Designing a nanobody against a winged helix-turn-helix protein

The target is a winged helix-turn-helix domain-containing protein from Anaerobutyricum.

Target sequence: MEDTTKIIETIHGHPYYTNKQLAETFGVSLGTVHRRKVGIEKEQKRYGKYALISCGTNLYAYIDYDKYHKDLEDPVMRKHVPDYDPMQVAEACGYGKRVRMLK

Starting nanobody, numbered sequentially along the chain: QVQLQESGGGLVQAGGSLRLSCAASGSISRIFNMGWYRQAPGKEREFVAAILPFGLTNYADSVKGRFTISRDNAKNTVYLQMNSLKPEDTAVYYCAVTLVRGLDRGYWGQGTQVTVSS

Predicted structure:
Amino acid sequence: MEDTTKIIETIHGHPYYTNKQLAETFGVSLGTVHRRKVGIEKEQKRYGKYALISCGTNLYAYIDYDKYHKDLEDPVMRKHVPDYDPMQVAEACGYGKRVRMLK
Amino acid sequence: QVQLQESGGGLVQAGGSLRLSCAASGSISRIFNMGWYRQAPGKEREFVAAILPFGLTNYADSVKGRFTISRDNAKNTVYLQMNSLKPEDTAVYYCAVTLVRGLDRGYWGQGTQVTVSS
């Protein structure tokens, strides 16, 4: 029996998580996940057209937006937010090519 | 503060198996990534395997098919089953975790020695 919550593993090396998987992973309500997804959609220039698809949300985009959402909503602070780099996010997830020595 | 306690290292003959365990404890929030790295004398620490919530895994090419990573989220514990061990696998193996808050920061264990004799 195929589990549809796992149907999208990666697209171009990017994992996609369902709303329930995001809520459990980050310890937040489904309402919070919904608000983050609405924000990601408003930031299409940053995250691209395919950050949200019917079966899931690009995990790297979600992590980046969750980190920067307040700054992205503030016109002054927005100018200081680093460009989105999904490979840096992938490294933090243990999927990058470089090993970082964390102390 | 996060404490990582590794176990399961030791001496084994080539072709043998070992199972490493690492339990995270202390003042921890949600754990995101759990993984294993290794360092042989005179070499840089290298990635071995990592596992995300819901079981997405990644392995170094040198261990694919021989090593299996798994995690028990309820126990905050990660495991590394190492089969078909080779002398080249000899290293200190380090457990590493990242927390959902501060994903660019990780915590390391003290390491456990794995020695594979020919």

Every structure and effect described here is computed, and none has been measured.

1. What happens when the binder takes V100F and D104S, both in CDR3? The predicted effect is strongly negative. In the starting design, V100 rests against the target's F26, while D104 only grazes the target's K67, A92 and L102. The variant cannot be placed reliably on the target. A bulky ring may crowd F26, or losing the negative charge may matter, but the pair cannot be separated. The starting design remains the current lead.

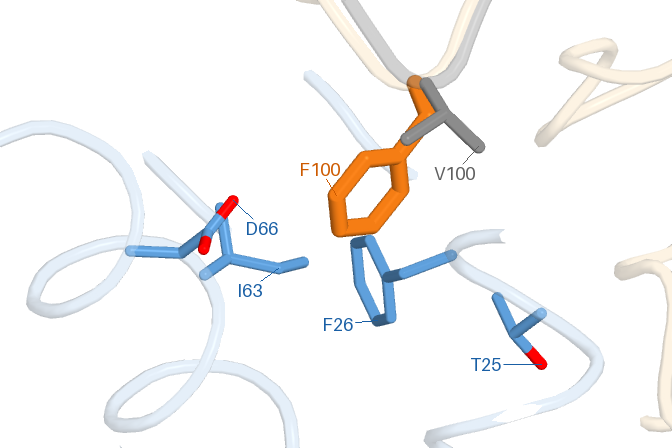
V100F overlaid on the earlier design's pose near the target's T25, F26, I63 and D66, with the old side chain gray, the new one orange and target residues blue. Throughout, dashed lines are the polar contacts of just the one model drawn; the text counts only contacts that most of the models share.

2. How does the binder fare with L56N in CDR2 and G106R in CDR3? Predicted affinity rises sharply. N56 keeps the leucine's contact with the target's P15 and trades a backbone hydrogen bond to target Y95 for a hydrogen bond to target Y17. Where G106 merely brushed the target's L102, the long arginine reaches the backbone of target E91 and forms a hydrogen bond. Either new polar link could explain the gain, and both substitutions enter the current lead.

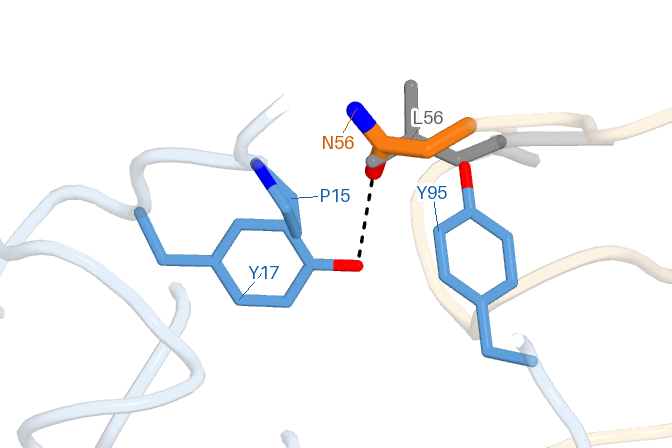
L56N beside the target's P15, Y17 and Y95.

3. What about F32V in CDR1 together with A50F in CDR2? There is a large predicted loss, and neither is kept. The binder's F32 ring spans the target's T25, L59, I63 and C93, while the small A50 sits against target Y95. No dependable pose emerges for the variant. Valine may underfill a largely hydrophobic patch, and phenylalanine may be too big for the space beside Y95.

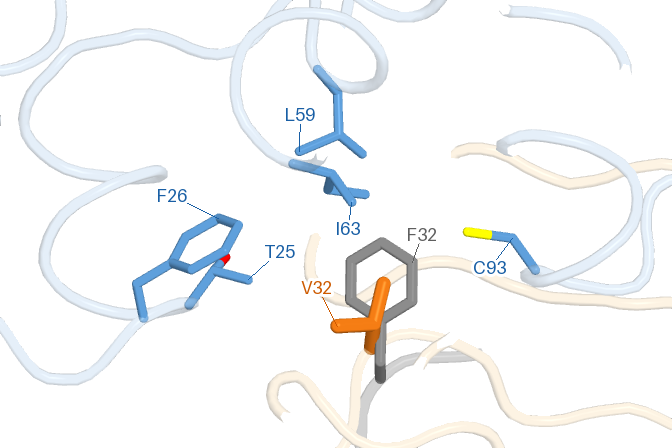
F32V among the target's T25, F26, L59, I63 and C93.

4. Suppose the binder receives F54N in CDR2 and L103R in CDR3: what follows? The pair is predicted to impair binding severely and is dropped. In the current lead, F54 lies across the target's Y17, Q21 and E24, and L103 meets target I63. The variant's placement is too uncertain to show new contacts. Both substitutions replace a hydrophobic side chain with a polar or charged one, which plausibly costs buried surface.

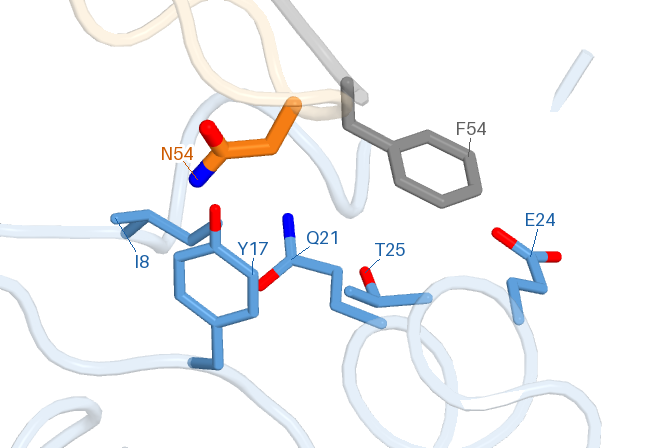
F54N near the target's I8, Y17, Q21, E24 and T25.

5. What comes of N33Y in CDR1 combined with L103D? This is predicted to be highly damaging, so the current lead stays. The binder's N33 nestles against the target's G94 and Y95, hydrogen bonding to the G94 backbone. The variant has no trustworthy pose. Tyrosine may not fit so near the target's main chain, and aspartate is a poor partner for target I63. Charges of both signs at binder position 103 have now accompanied large losses, though never alone.

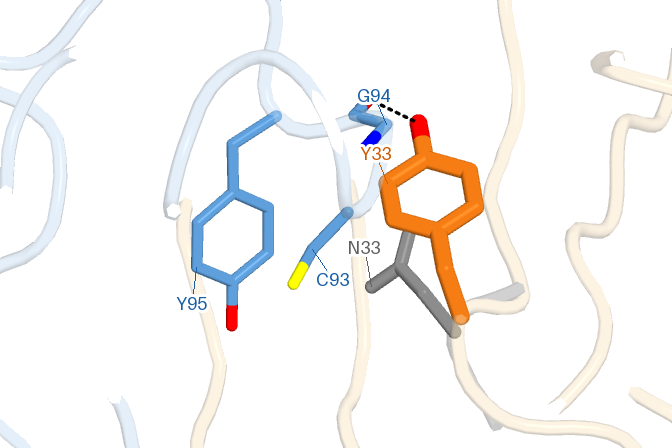
N33Y next to the target's C93, G94 and Y95.

6. What do Y59R in CDR2 and G102N in CDR3 do to the binder? They bring a predicted gain, and both join the current lead. Y59 made a backbone hydrogen bond to the target's K97, which R59 only skims in this model. Neither glycine nor asparagine at binder position 102 holds a lasting contact. The binder's framework residue F47 newly meets target G96, but the contacts do not really explain the improvement.

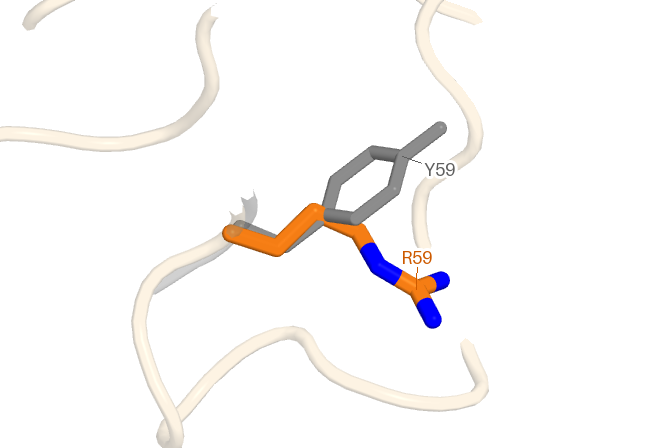
Y59R, with no target residue close enough to be drawn.

7. How does the binder respond to N33A alone? Predicted affinity rises, and the substitution is carried forward. Asparagine hydrogen bonded to the backbone of the target's C93 and G94 and touched target Y95, whereas alanine simply rests against G94. Elsewhere, the binder's L103 gains contact with C93 and its Y37 loses a hydrogen bond to G94. A snug fit against this stretch of the target seems to be worth more than the surrendered hydrogen bonds.

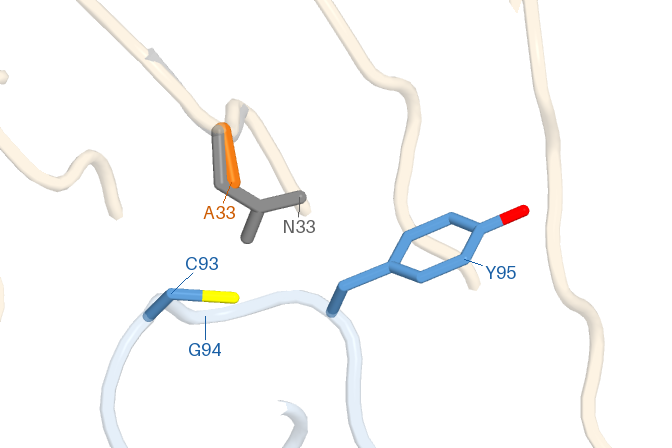
N33A beside the target's C93, G94 and Y95.

8. What is the effect of T57V in the binder's CDR2? It is predicted to be tolerated, with essentially no change, and the current lead keeps T57. Both residues hydrogen bond to the target's Y95 through their own backbone. That probably explains why exchanging a hydroxyl for a methyl, in a side chain of similar shape, matters so little.

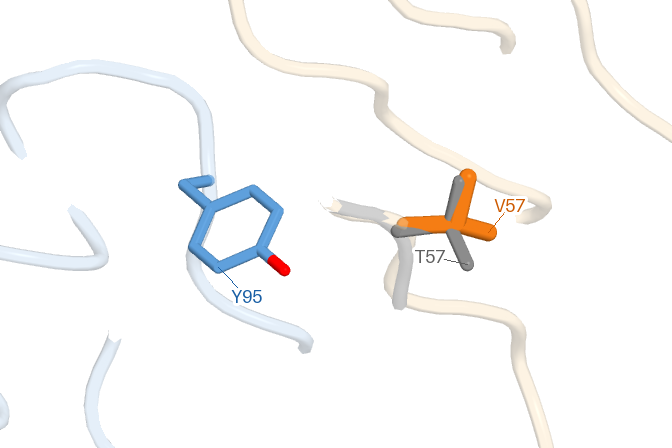
T57V with the target's Y95.

9. What if the binder takes A33N and N56V together? Predicted affinity falls steeply, and both are discarded. The restored N33 hydrogen bonds to the backbone of the target's C93. V56 touches the target's P15 and Y17 but cannot make asparagine's hydrogen bond to Y17. The pose shifts, and the binder loses hydrogen bonds from F54 to Y17 and from T98 to C93. The drop exceeds the gain in round 7, suggesting that valine adds a cost of its own.

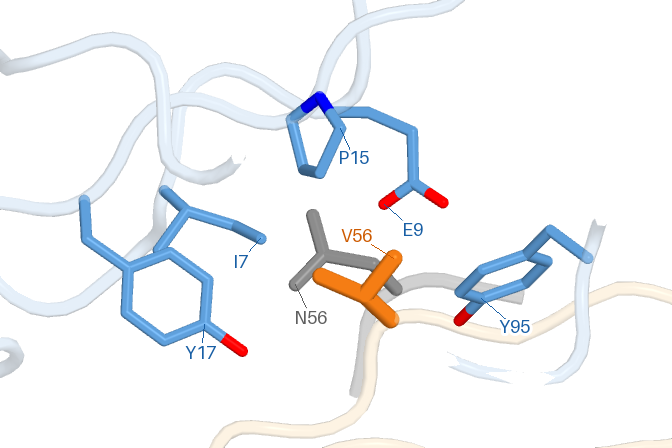
N56V near the target's I7, E9, P15, Y17 and Y95.

10. How does A33L work out for the binder? The predicted effect is negative, so alanine stays. Leucine keeps the contact with the target's G94 and extends to target Y95, but the binder's T98 and L103 lose their hydrogen bond and contact, respectively, with target C93. The larger side chain may prop CDR3 away from the surface. With round 7, this points to small size, more than hydrophobicity, as alanine's advantage.

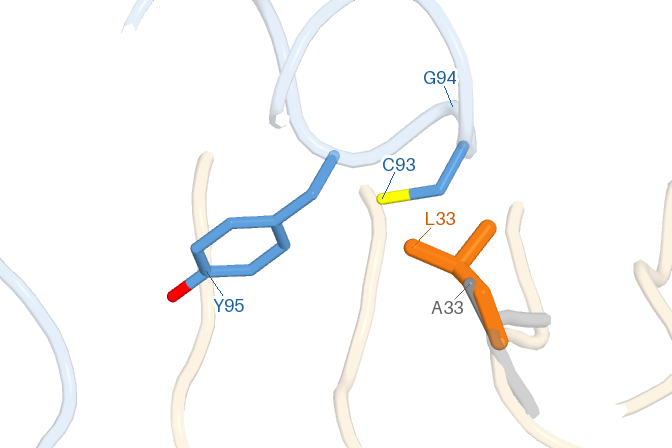
A33L against the target's C93, G94 and Y95.

11. What follows from R30T in CDR1 and P53F in CDR2? The result is a large predicted loss, leaving the current lead unchanged. The binder's R30 hydrogen bonds to the backbone of target E24 and lies against target G27, while the shorter threonine only grazes target T25. F53, like the proline, hardly engages the target, and its neighbor F54 loses its backbone hydrogen bond to target Y17. Lost reach at 30 or a reshaped CDR2 could be responsible.

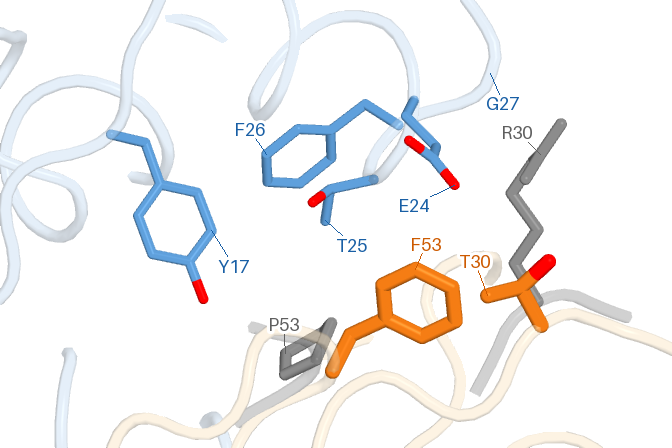
R30T and P53F near the target's Y17, E24, T25, F26 and G27.

12. Where do F54Y and D104E take the binder? The predicted effect is neutral, and neither is adopted. Y54 stays against the target's Y17 and Q21, giving up the backbone hydrogen bond to Y17 but forming a hydrogen bond to target E24. E104 preserves the salt bridge that D104 makes with target K67 in the current lead. Keeping an aromatic ring and a negative charge appears to keep what these sites need.

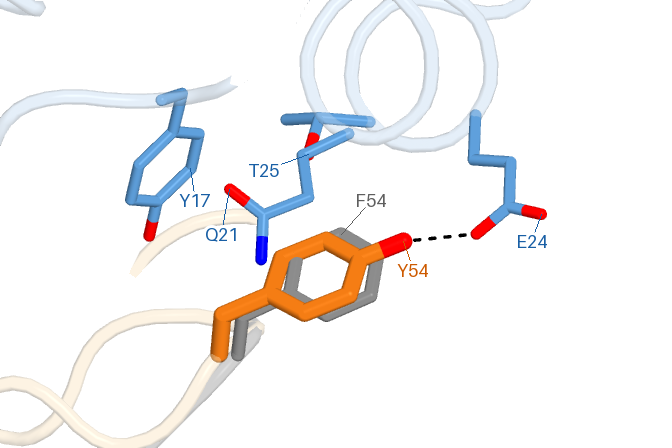
F54Y beside the target's Y17, Q21, E24 and T25.

13. What happens with R30Y and T57L in the binder? They are predicted to impair binding greatly and are set aside. Y30 still touches the target's G27 but lacks arginine's hydrogen bond to the backbone of target E24. L57 retains the backbone bond to target Y95, yet CDR2 contacts rearrange, with the binder's L52 leaving target P15. Both replacements of R30 lose the E24 bond, which suggests it matters, although each has a companion substitution.

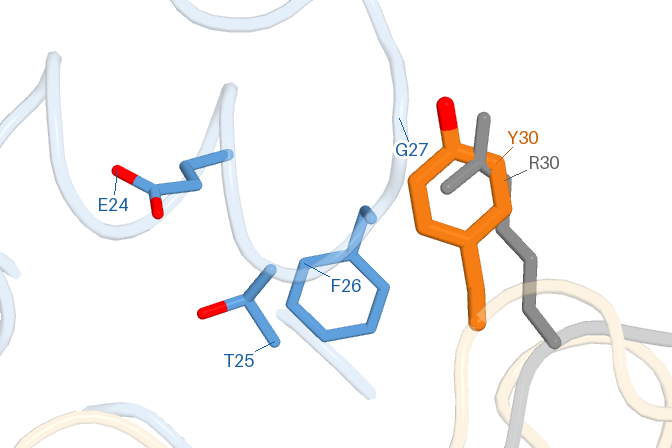
R30Y near the target's E24, T25, F26 and G27.

14. What does L52M, alone in the binder's CDR2, do? Predicted affinity falls sharply, so leucine stays. L52 touches both P15 and Y95 of the target, whereas methionine keeps Y95 but swaps P15 for target L59. Both side chains are hydrophobic, so shape is the likely difference: branched leucine may bridge the two target loops in a way that flexible, unbranched methionine does not.

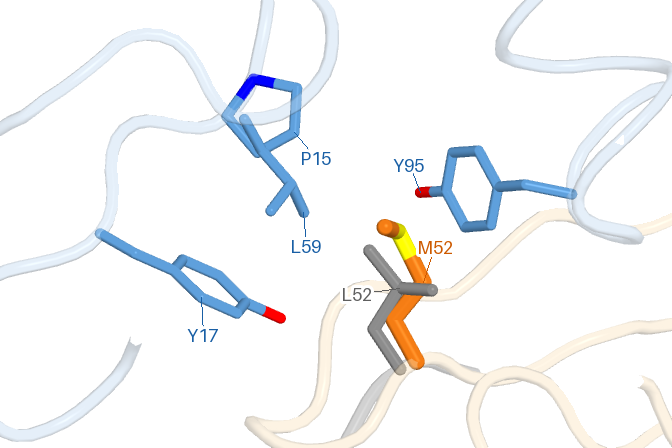
L52M among the target's P15, Y17, L59 and Y95.

15. How do F54I and T57P affect the binder? The pair is predicted to be damaging and is not kept. I54 still meets the target's Y17, Q21 and E24, and adds target I8, but the backbone hydrogen bond to Y17 disappears. P57 loses the backbone bond to target Y95, as might be expected of a residue with no amide hydrogen. The binder's N56 picks up a bond to Y95, apparently too little to compensate.

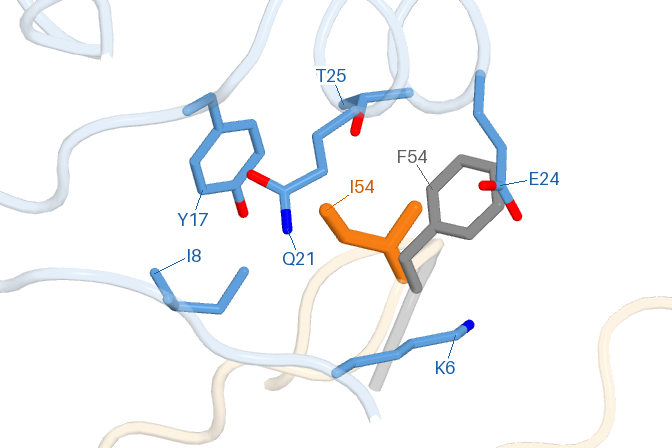
F54I near the target's K6, I8, Y17, Q21, E24 and T25.

16. What results from A33D and A50P in the binder? The predicted effect is strongly negative, and the current lead stands. D33 touches the target's C93 instead of G94, while P50 adds G94 to alanine's contact with target Y95. The binder's T98 and L103 both lose hold of C93, echoing round 10. A charge near the target's backbone carbonyls may be unfavorable, and proline may distort the binder's strand.

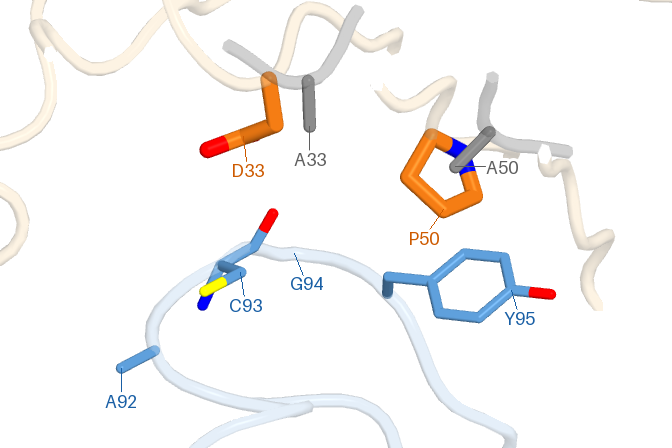
A33D and A50P beside the target's A92, C93, G94 and Y95.

The best design overall comes from round 7 and carries N33A, L56N, Y59R, G102N and G106R. It shows a large predicted gain over the start, and its interface is modelled with confidence.

Final sequence: QVQLQESGGGLVQAGGSLRLSCAASGSISRIFAMGWYRQAPGKEREFVAAILPFGNTNRADSVKGRFTISRDNAKNTVYLQMNSLKPEDTAVYYCAVTLVRNLDRRYWGQGTQVTVSS

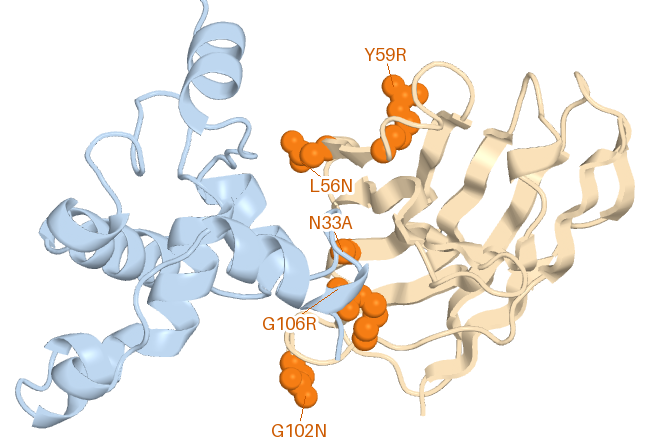
The whole final complex, with the target pale blue, the binder pale orange and side chains that differ from the start as orange spheres.

The predictions favor a binder that fits closely around the target's C93, G94 and Y95, with a small residue at binder position 33 and room for the binder's T98 and L103 to reach C93. They also favor branched leucine at 52, between the target's P15 and Y95. Single substitutions support the choices at 33 and 52, and show that threonine and valine serve about equally at 57.

The remaining preferences rest on paired substitutions and are less certain. On the target's helices, the predictions favor hydrophobic binder residues: F32 against L59 and I63, V100 against F26, and L103 against I63. They favor an aromatic ring at binder position 54, over the target's Y17 and Q21, and a small A50 beside target Y95. The favored polar links run from the binder's R30 and R106 to the backbone of target E24 and E91, from its N56 to target Y17, and from an acidic residue at 104 to target K67.

The predictions argue against enlarging binder position 33 or putting methionine at 52 and, more tentatively, against a charge at 103, proline at 50 or 57, and giving up arginine at 30.